Interviewer: The target is a DUF4871 domain-containing protein from Paenibacillus.

Target sequence: MLNIYRTCLLIAVLFIFSGCTEAANTAVEISPTFTSEGLEMQGIEGKIGILGSEFIAGKPNKHMWHFWGTKEELSANFRVEAVNTNTGEKINPFTLDNPTPIGGPNNGADGHVPSSMELPEPGVWQLDAYLDANLFGSITVEVK

Starting minibinder: MSEEVREVLEKAEEAGDMNAVMDVLMLVDGGKLPKEVQKEANKEAKKALKMDPEEMKKSIKKYVKELKEKLQ

Predicted structure:
Amino acid sequence: MLNIYRTCLLIAVLFIFSGCTEAANTAVEISPTFTSEGLEMQGIEGKIGILGSEFIAGKPNKHMWHFWGTKEELSANFRVEAVNTNTGEKINPFTLDNPTPIGGPNNGADGHVPSSMELPEPGVWQLDAYLDANLFGSITVEVK
Amino acid sequence: MSEEVREVLEKAEEAGDMNAVMDVLMLVDGGKLPKEVQKEANKEAKKALKMDPEEMKKSIKKYVKELKEKLQ
Repeated sequence: MLNIYRTCLLIAVLFIFSGCTEAANTAVEISPTFTSEGLEMQGIEGKIGILGSEFIAGKPNKHMWHFWGTKEELSANFRVEAVNTNTGEKINPFTLDNPTPIGGPNNGADGHVPSSMELPEPGVWQLDAYLDANLFGSITVEVK
Repeated sequence: MSEEVREVLEKAEEAGDMNAVMDVLMLVDGGKLPKEVQKEANKEAKKALKMDPEEMKKSIKKYVKELKEKLQ
């Protein structure tokens, strides 16, 4: 009786750890596009989006960031960590001053800020947008 | 006009692409243009954002050329 419960508990713990860590191995999909006030954006509709041209490795490009959130949420320090999903390389993608603080409403969003970004290598990159210590959202892009 | 603004507008006129439109919008957001042209610049840049690449190129190059002449 007791040995069966201990064996089941150990197996359950192993499955829980495997399930939790396997989420980190999930393939990263390119973020969909959506329209806001007639403008095509890439990101998460109703949460976060970027407007600009496609990313070309080693070339700076201008993108406008858009945020849907409360005034309190958007009154934070904005930063981005760009992660190469193949290598795990992490960089600050901004080529000029960090685009903070977030500006007011624009293009149907509650906040906006222009940026200049450069990603150094082709591939699939995840742009993790932080408002203070909180991951507000992620936008996954293809870099050519 | 300042040297910074001139250089941005010259590059924007030459390129006529999405980055050129964003450069104009960044000048507007930064308050780098005279008050009398700020609303117009914002309007023209946003109109260009809704165009296909060929129409965008014509529109933004034409507007940036006119803006440069106005600010001389």

Designer: Every structure and outcome here comes from a computational model, so the effects are plausible predictions that remain untested.

Interviewer: How does Met26Leu, in the binder's second helix, fare?

Designer: It scores far below the parent, our starting design. Leucine still rests against the target's Lys62 and Pro114, but the binder's Met18 loses the target's Gly52 and Ser53, and its Asp29 loses a hydrogen bond to His112. The shorter, branched side chain may seat the helix differently.

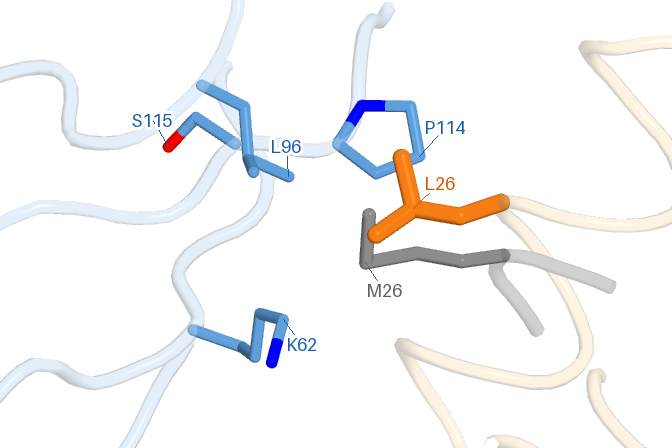
Met26Leu near Lys62 and Pro114, with the old side chain gray, the new one orange and target residues blue. Only one of the repeated predictions is pictured each time, with dashes for its possible hydrogen bonds; the text goes by what most predictions agree on, which may be fewer bonds.

Interviewer: And Leu25Arg, next door?

Designer: That design underperforms badly in silico. Leu25 lies against the target's Met64, and with arginine there the model cannot place the binder reliably. A charged group is probably a poor partner for that nonpolar surface.

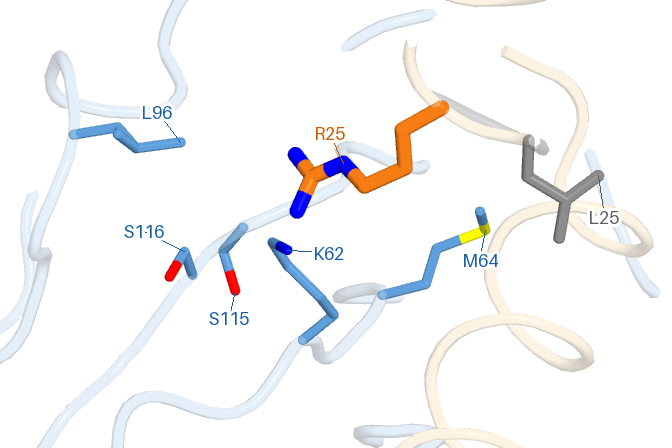
Leu25Arg overlaid on the parent's pose, near the target's Lys62 and Met64.

Interviewer: What about Asp29Asn?

Designer: It scores well below the parent. Asp29 hydrogen-bonds to the target's His112 and touches Pro114, whereas asparagine keeps no consistent contact. The binder's Lys46 and Lys50 also lose their partners. Since the two side chains are nearly the same size, the negative charge may be what matters.

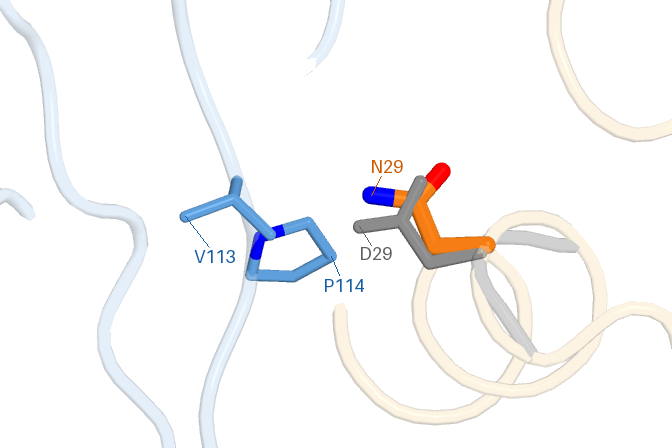
Asp29Asn near the target's Val113 and Pro114, with the parent overlaid on the new pose.

Interviewer: Take Asp23Arg together with Lys50Tyr.

Designer: The pair scores far lower, with no dependable placement. In the parent, Asp23 forms a salt bridge with the target's Lys62, and Lys50, in the third helix, leans on the target's Leu39. Arginine could repel Lys62, but the tyrosine might also be responsible.

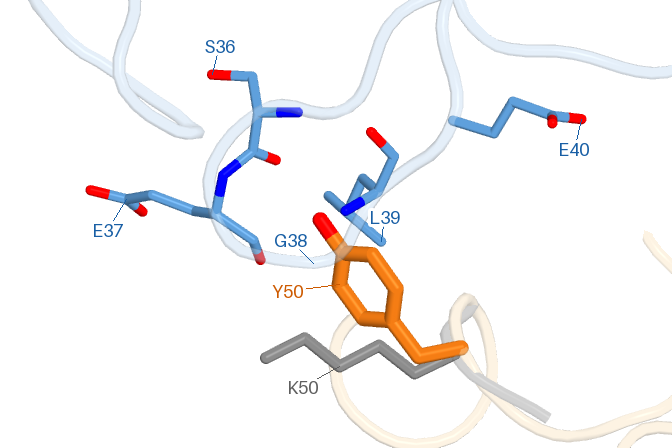
Lys50Tyr overlaid on the parent's pose, beside the target's Glu37, Gly38 and Leu39.

Interviewer: What do Asn19Ala and Lys46Arg do?

Designer: In silico they underperform by a wide margin, and the binding pose becomes uncertain. Asn19 hydrogen-bonds to the target's Asn61 and the backbone of Lys62, which an alanine side chain cannot do. Lys46 bonds to the target's Asn106, where arginine's broader tip may fit poorly. Their effects cannot be separated.

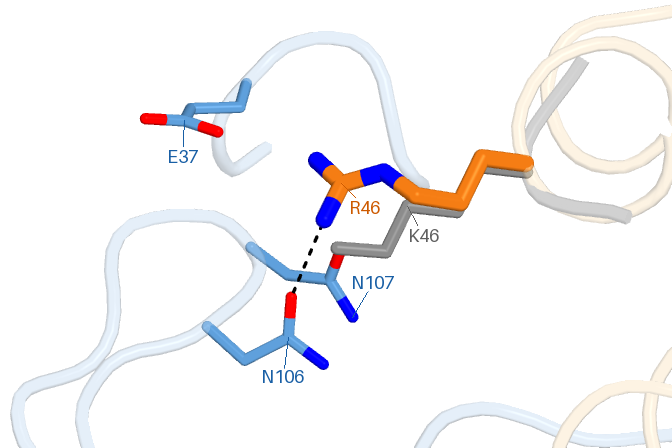
Lys46Arg with the target's Glu37, Asn106 and Asn107.

Interviewer: How does Asp29Gln compare?

Designer: It also scores far below the parent. Glutamine touches the target's His112 but hydrogen-bonds to Asn106 instead, and the binder's Asn19 loses its bond to Asn61. With both neutral amides faring poorly, this site seems to prefer a carboxylate.

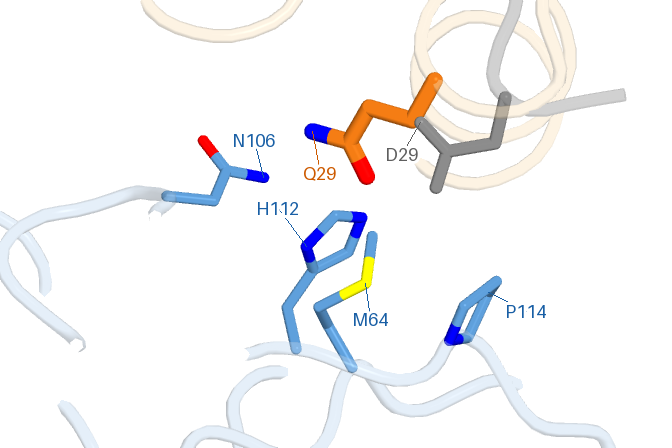
Asp29Gln among the target's Met64, Asn106, His112 and Pro114.

Interviewer: And reversing a charge with Lys46Glu?

Designer: The design underperforms the parent heavily in silico. Glutamate still hydrogen-bonds to the target's Asn106. Elsewhere, the binder's Leu49 gains the target's Leu51 while Met18 loses Ser53. These small changes do not explain so large a drop.

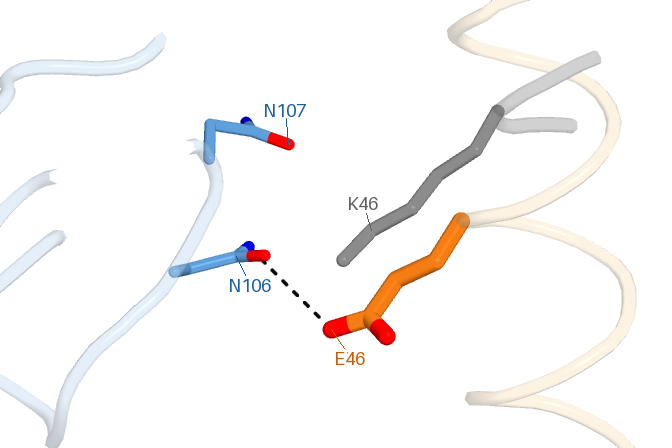
Lys46Glu beside the target's Asn106 and Asn107.

Interviewer: What happens when Lys46Arg comes with Leu49Phe?

Designer: They score much lower than the parent, and the model settles on no trustworthy pose. The parent's Lys46 reaches the target's Asn106, and its Leu49 meets Leu39. Both replacements are bulkier and might crowd this patch, though neither appears alone.

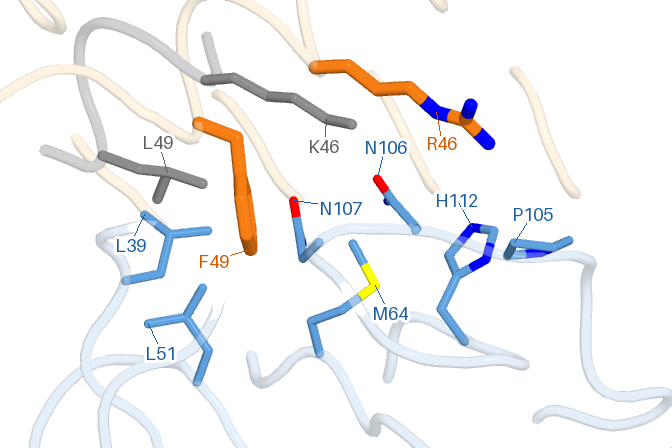
Leu49Phe and Lys46Arg near the target's Leu39, Leu51, Asn106 and Asn107.

Interviewer: What about Asn19Asp with Met22Tyr?

Designer: This design falls far below the parent's score and has no reliable placement. Met22 normally nestles among the target's Leu51, Lys62 and Met64, where a rigid tyrosine ring may not fit. Aspartate also lacks the hydrogen-bond donor that Asn19 can offer the target's backbone at Lys62. Either could contribute.

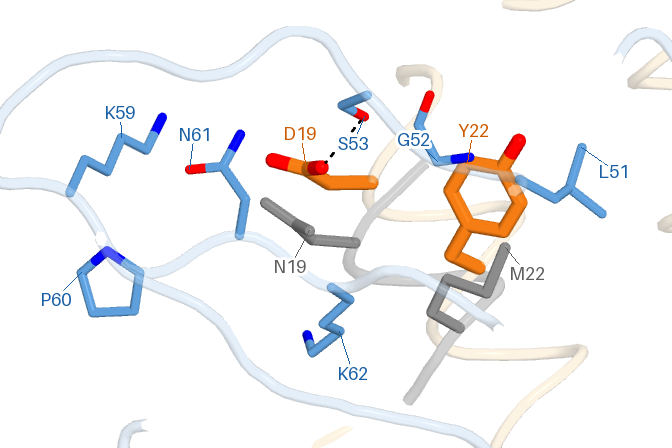
Met22Tyr and Asn19Asp near the target's Leu51, Asn61 and Lys62.

Interviewer: How do Met26Phe and Ile60Met fare?

Designer: They outperform the parent by a wide margin in silico, and this design becomes the new parent. Phe26 keeps methionine's contacts with the target's Lys62 and Pro114 and adds His63, Met64 and Ser115. The binder's Met22 gains Gly52, its Asp29 gains Met64, and its Asn19 trades its earlier hydrogen bonds for one to Ser53.

Position 60, in the fourth helix, has no lasting target contact before or after. A flat ring covering more of the target's strands is the likelier explanation, but Met60 could contribute through the binder's fold.

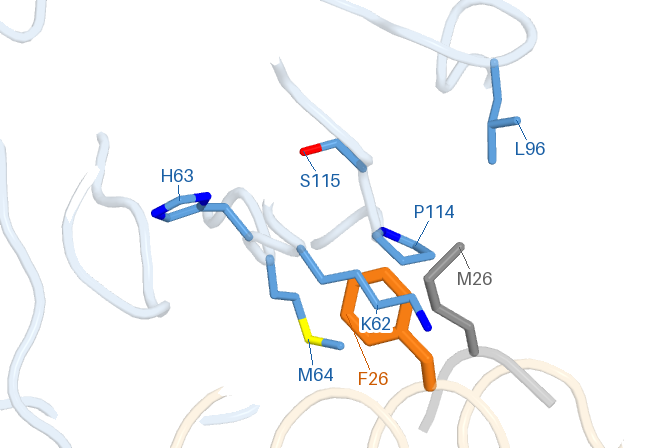
Met26Phe with the target's Lys62, His63, Met64, Pro114 and Ser115.

Interviewer: With that pair in place, what does Met18Gln do?

Designer: It scores about level with the parent and is not kept. Methionine touches the target's Gly52 and Ser53, while glutamine touches only Ser53. This loop contact seems to tolerate a polar side chain of similar length.

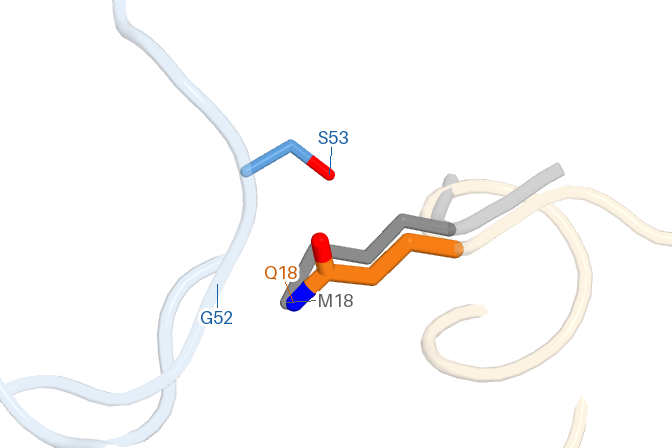
Met18Gln beside the target's Gly52 and Ser53.

Interviewer: And Met22Gln with Lys50Glu?

Designer: Together they underperform severely in silico, leaving the pose unresolved. In this parent, Met22 contacts the target's Leu51, Gly52, Lys62 and His63, and Lys50 lies along Gly38 and Leu39. Glutamine may be too polar for the first site, and glutamate could be repelled by the target's nearby Glu37. Neither cause is isolated.

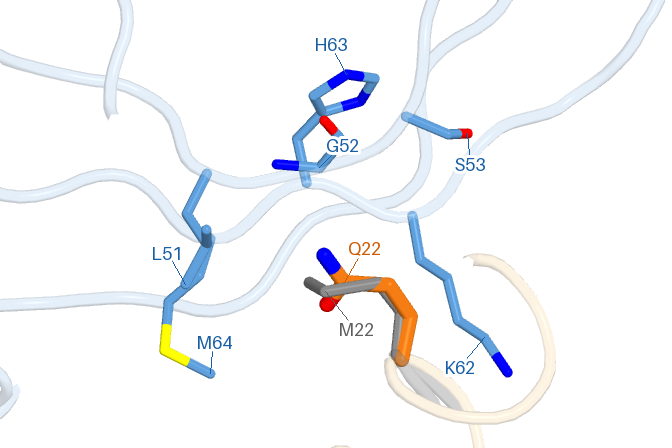
Met22Gln overlaid on the parent's pose, near the target's Leu51, Gly52, Lys62 and His63.

Interviewer: What comes of Phe26Ile with Asp29Gln?

Designer: The design scores far below the parent, and the binder moves on the target. Ile26 touches the target's Leu96, Pro114 and Ser115 but misses the stretch from Lys62 to Met64 that the ring covers. Gln29 hydrogen-bonds to the target's backbone at Pro101 in place of His112, and the binder's Met18 and Asn19 leave Ser53. Asp29Gln is costly alone in the starting design, so isoleucine's share is unclear.

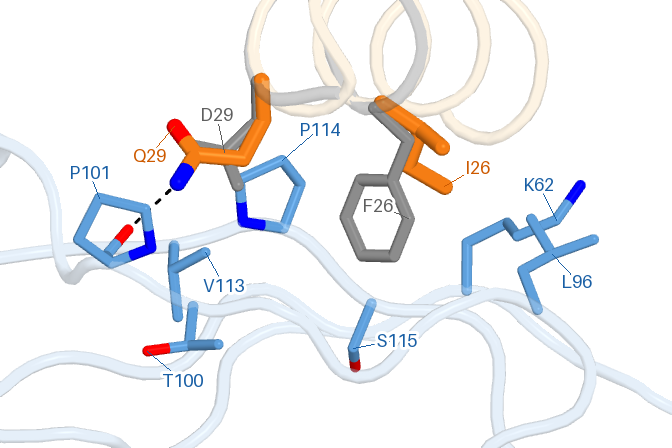
Phe26Ile and Asp29Gln near the target's Leu96, Pro101 and Pro114, with the parent overlaid on the new pose.

Interviewer: How about Lys46Phe with Leu49Met?

Designer: In silico, this pair greatly underperforms the parent. Lys46 touches the target's Leu39 and hydrogen-bonds to Asn106 and Asn107. Phenylalanine lies against both asparagines, Met64 and His112, but cannot make those bonds. Met49 keeps the target's Leu51 and loses Leu39. The binder shifts, pulling its Met18 and Asn19 off Ser53, so the new packing apparently fails to replace what is lost.

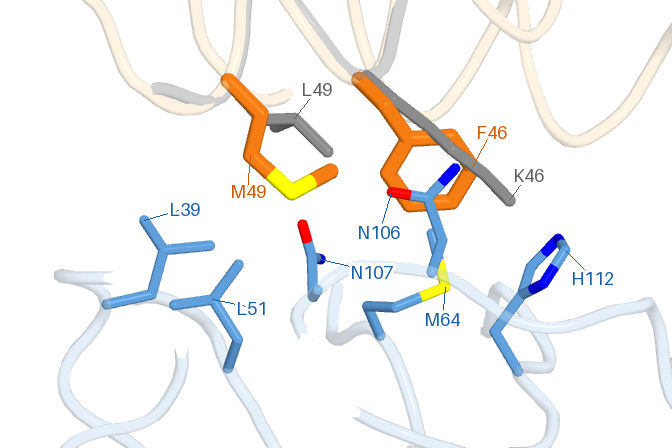
Lys46Phe and Leu49Met near the target's Leu39, Leu51, Asn106 and Asn107, with the parent overlaid on the new pose.

Interviewer: And Asn19Lys with Lys50Pro?

Designer: They score far lower, with no convincing pose. Lysine replaces the asparagine bonded to the target's Ser53 and brings positive charge near its Lys59. Proline removes the long side chain lying on the target's Gly38 and Leu39, and may disrupt the third helix. Either could be enough.

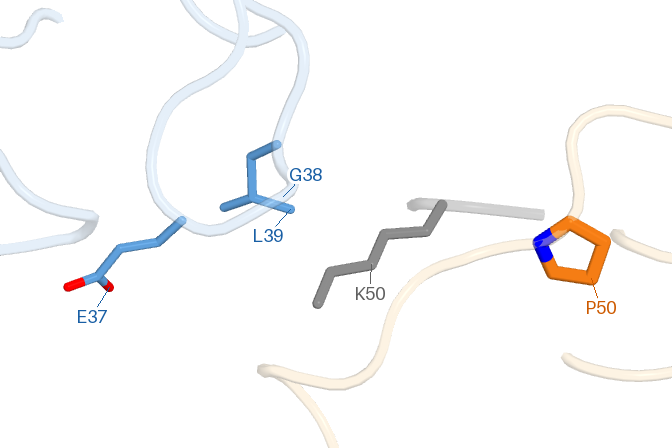
Lys50Pro overlaid on the parent's pose, beside the target's Glu37, Gly38 and Leu39.

Interviewer: What does Asn19Glu do?

Designer: It scores above the parent and takes its place. The hydrogen bond to the target's Ser53 gives way to a salt bridge with Lys59. The binder's Lys50 gains a bond to the backbone of the target's Glu37, although Met22 loses Lys62 and His63, and Leu49 loses Leu51. Glutamate's charge and reach probably outweigh that lost packing.

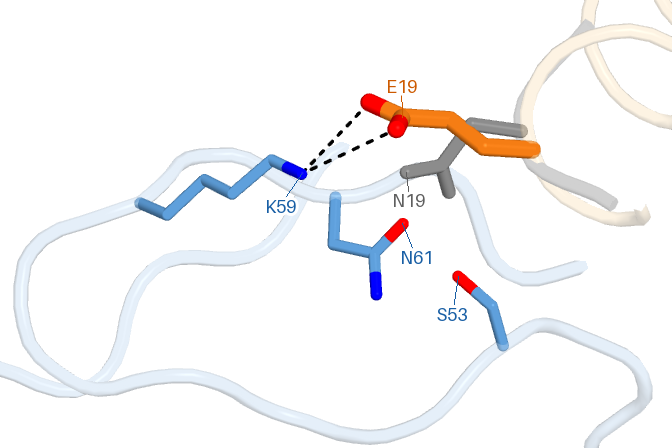
Asn19Glu with the target's Ser53, Lys59 and Asn61.

Interviewer: And Glu19Asp with Leu49Phe?

Designer: That design underperforms its parent substantially in silico. Aspartate bonds to the target's Ser53 instead of Lys59, perhaps because it is too short for the salt bridge. Phe49 keeps the target's Leu39 and adds Leu51, and Met22 regains Lys62, but Lys50 loses its bond to Glu37 and Met18 loses Gly52. Either mutation could drive the drop.

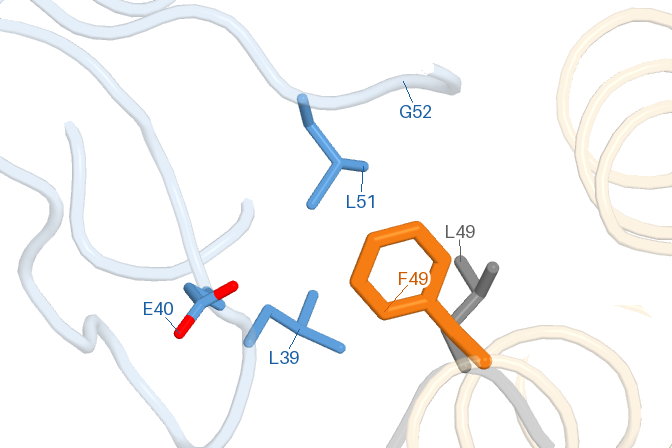
Leu49Phe near the target's Leu39, Leu51 and Gly52.

Interviewer: Which design comes out best overall?

Designer: The one carrying Met26Phe, Ile60Met and Asn19Glu. It scores far above the start, and its interface is predicted with confidence.

Final sequence: MSEEVREVLEKAEEAGDMEAVMDVLFLVDGGKLPKEVQKEANKEAKKALKMDPEEMKKSMKKYVKELKEKLQ

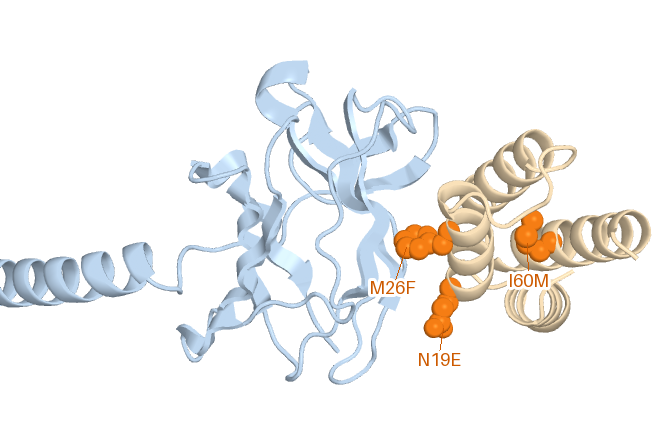
The final complex, with the target pale blue, the binder pale orange and side chains that differ from the start as orange spheres.

Interviewer: So what does this target want from a binder?

Designer: The predictions favor a nonpolar center on the second helix: an aromatic ring at binder position 26, spanning the target's Lys62 to Met64, Pro114 and Ser115, with methionine at 22 against Leu51 and Gly52, and leucine kept at 25. Around it they favor acids: Glu19 for the target's Lys59, Asp23 for Lys62 and Asp29 for His112. On the third helix, they favor Lys46 for the target's Asn106 and Asn107, Leu49 for Leu39, and Lys50 for the backbone of Glu37. Position 18 accepts methionine or glutamine.

They disfavor arginine at 25, leucine at 26, neutral amides at 29 and glutamate at 46. The evidence for positions 22, 23, 49 and 50, like that for Phe26 itself, comes from paired mutations and is less certain.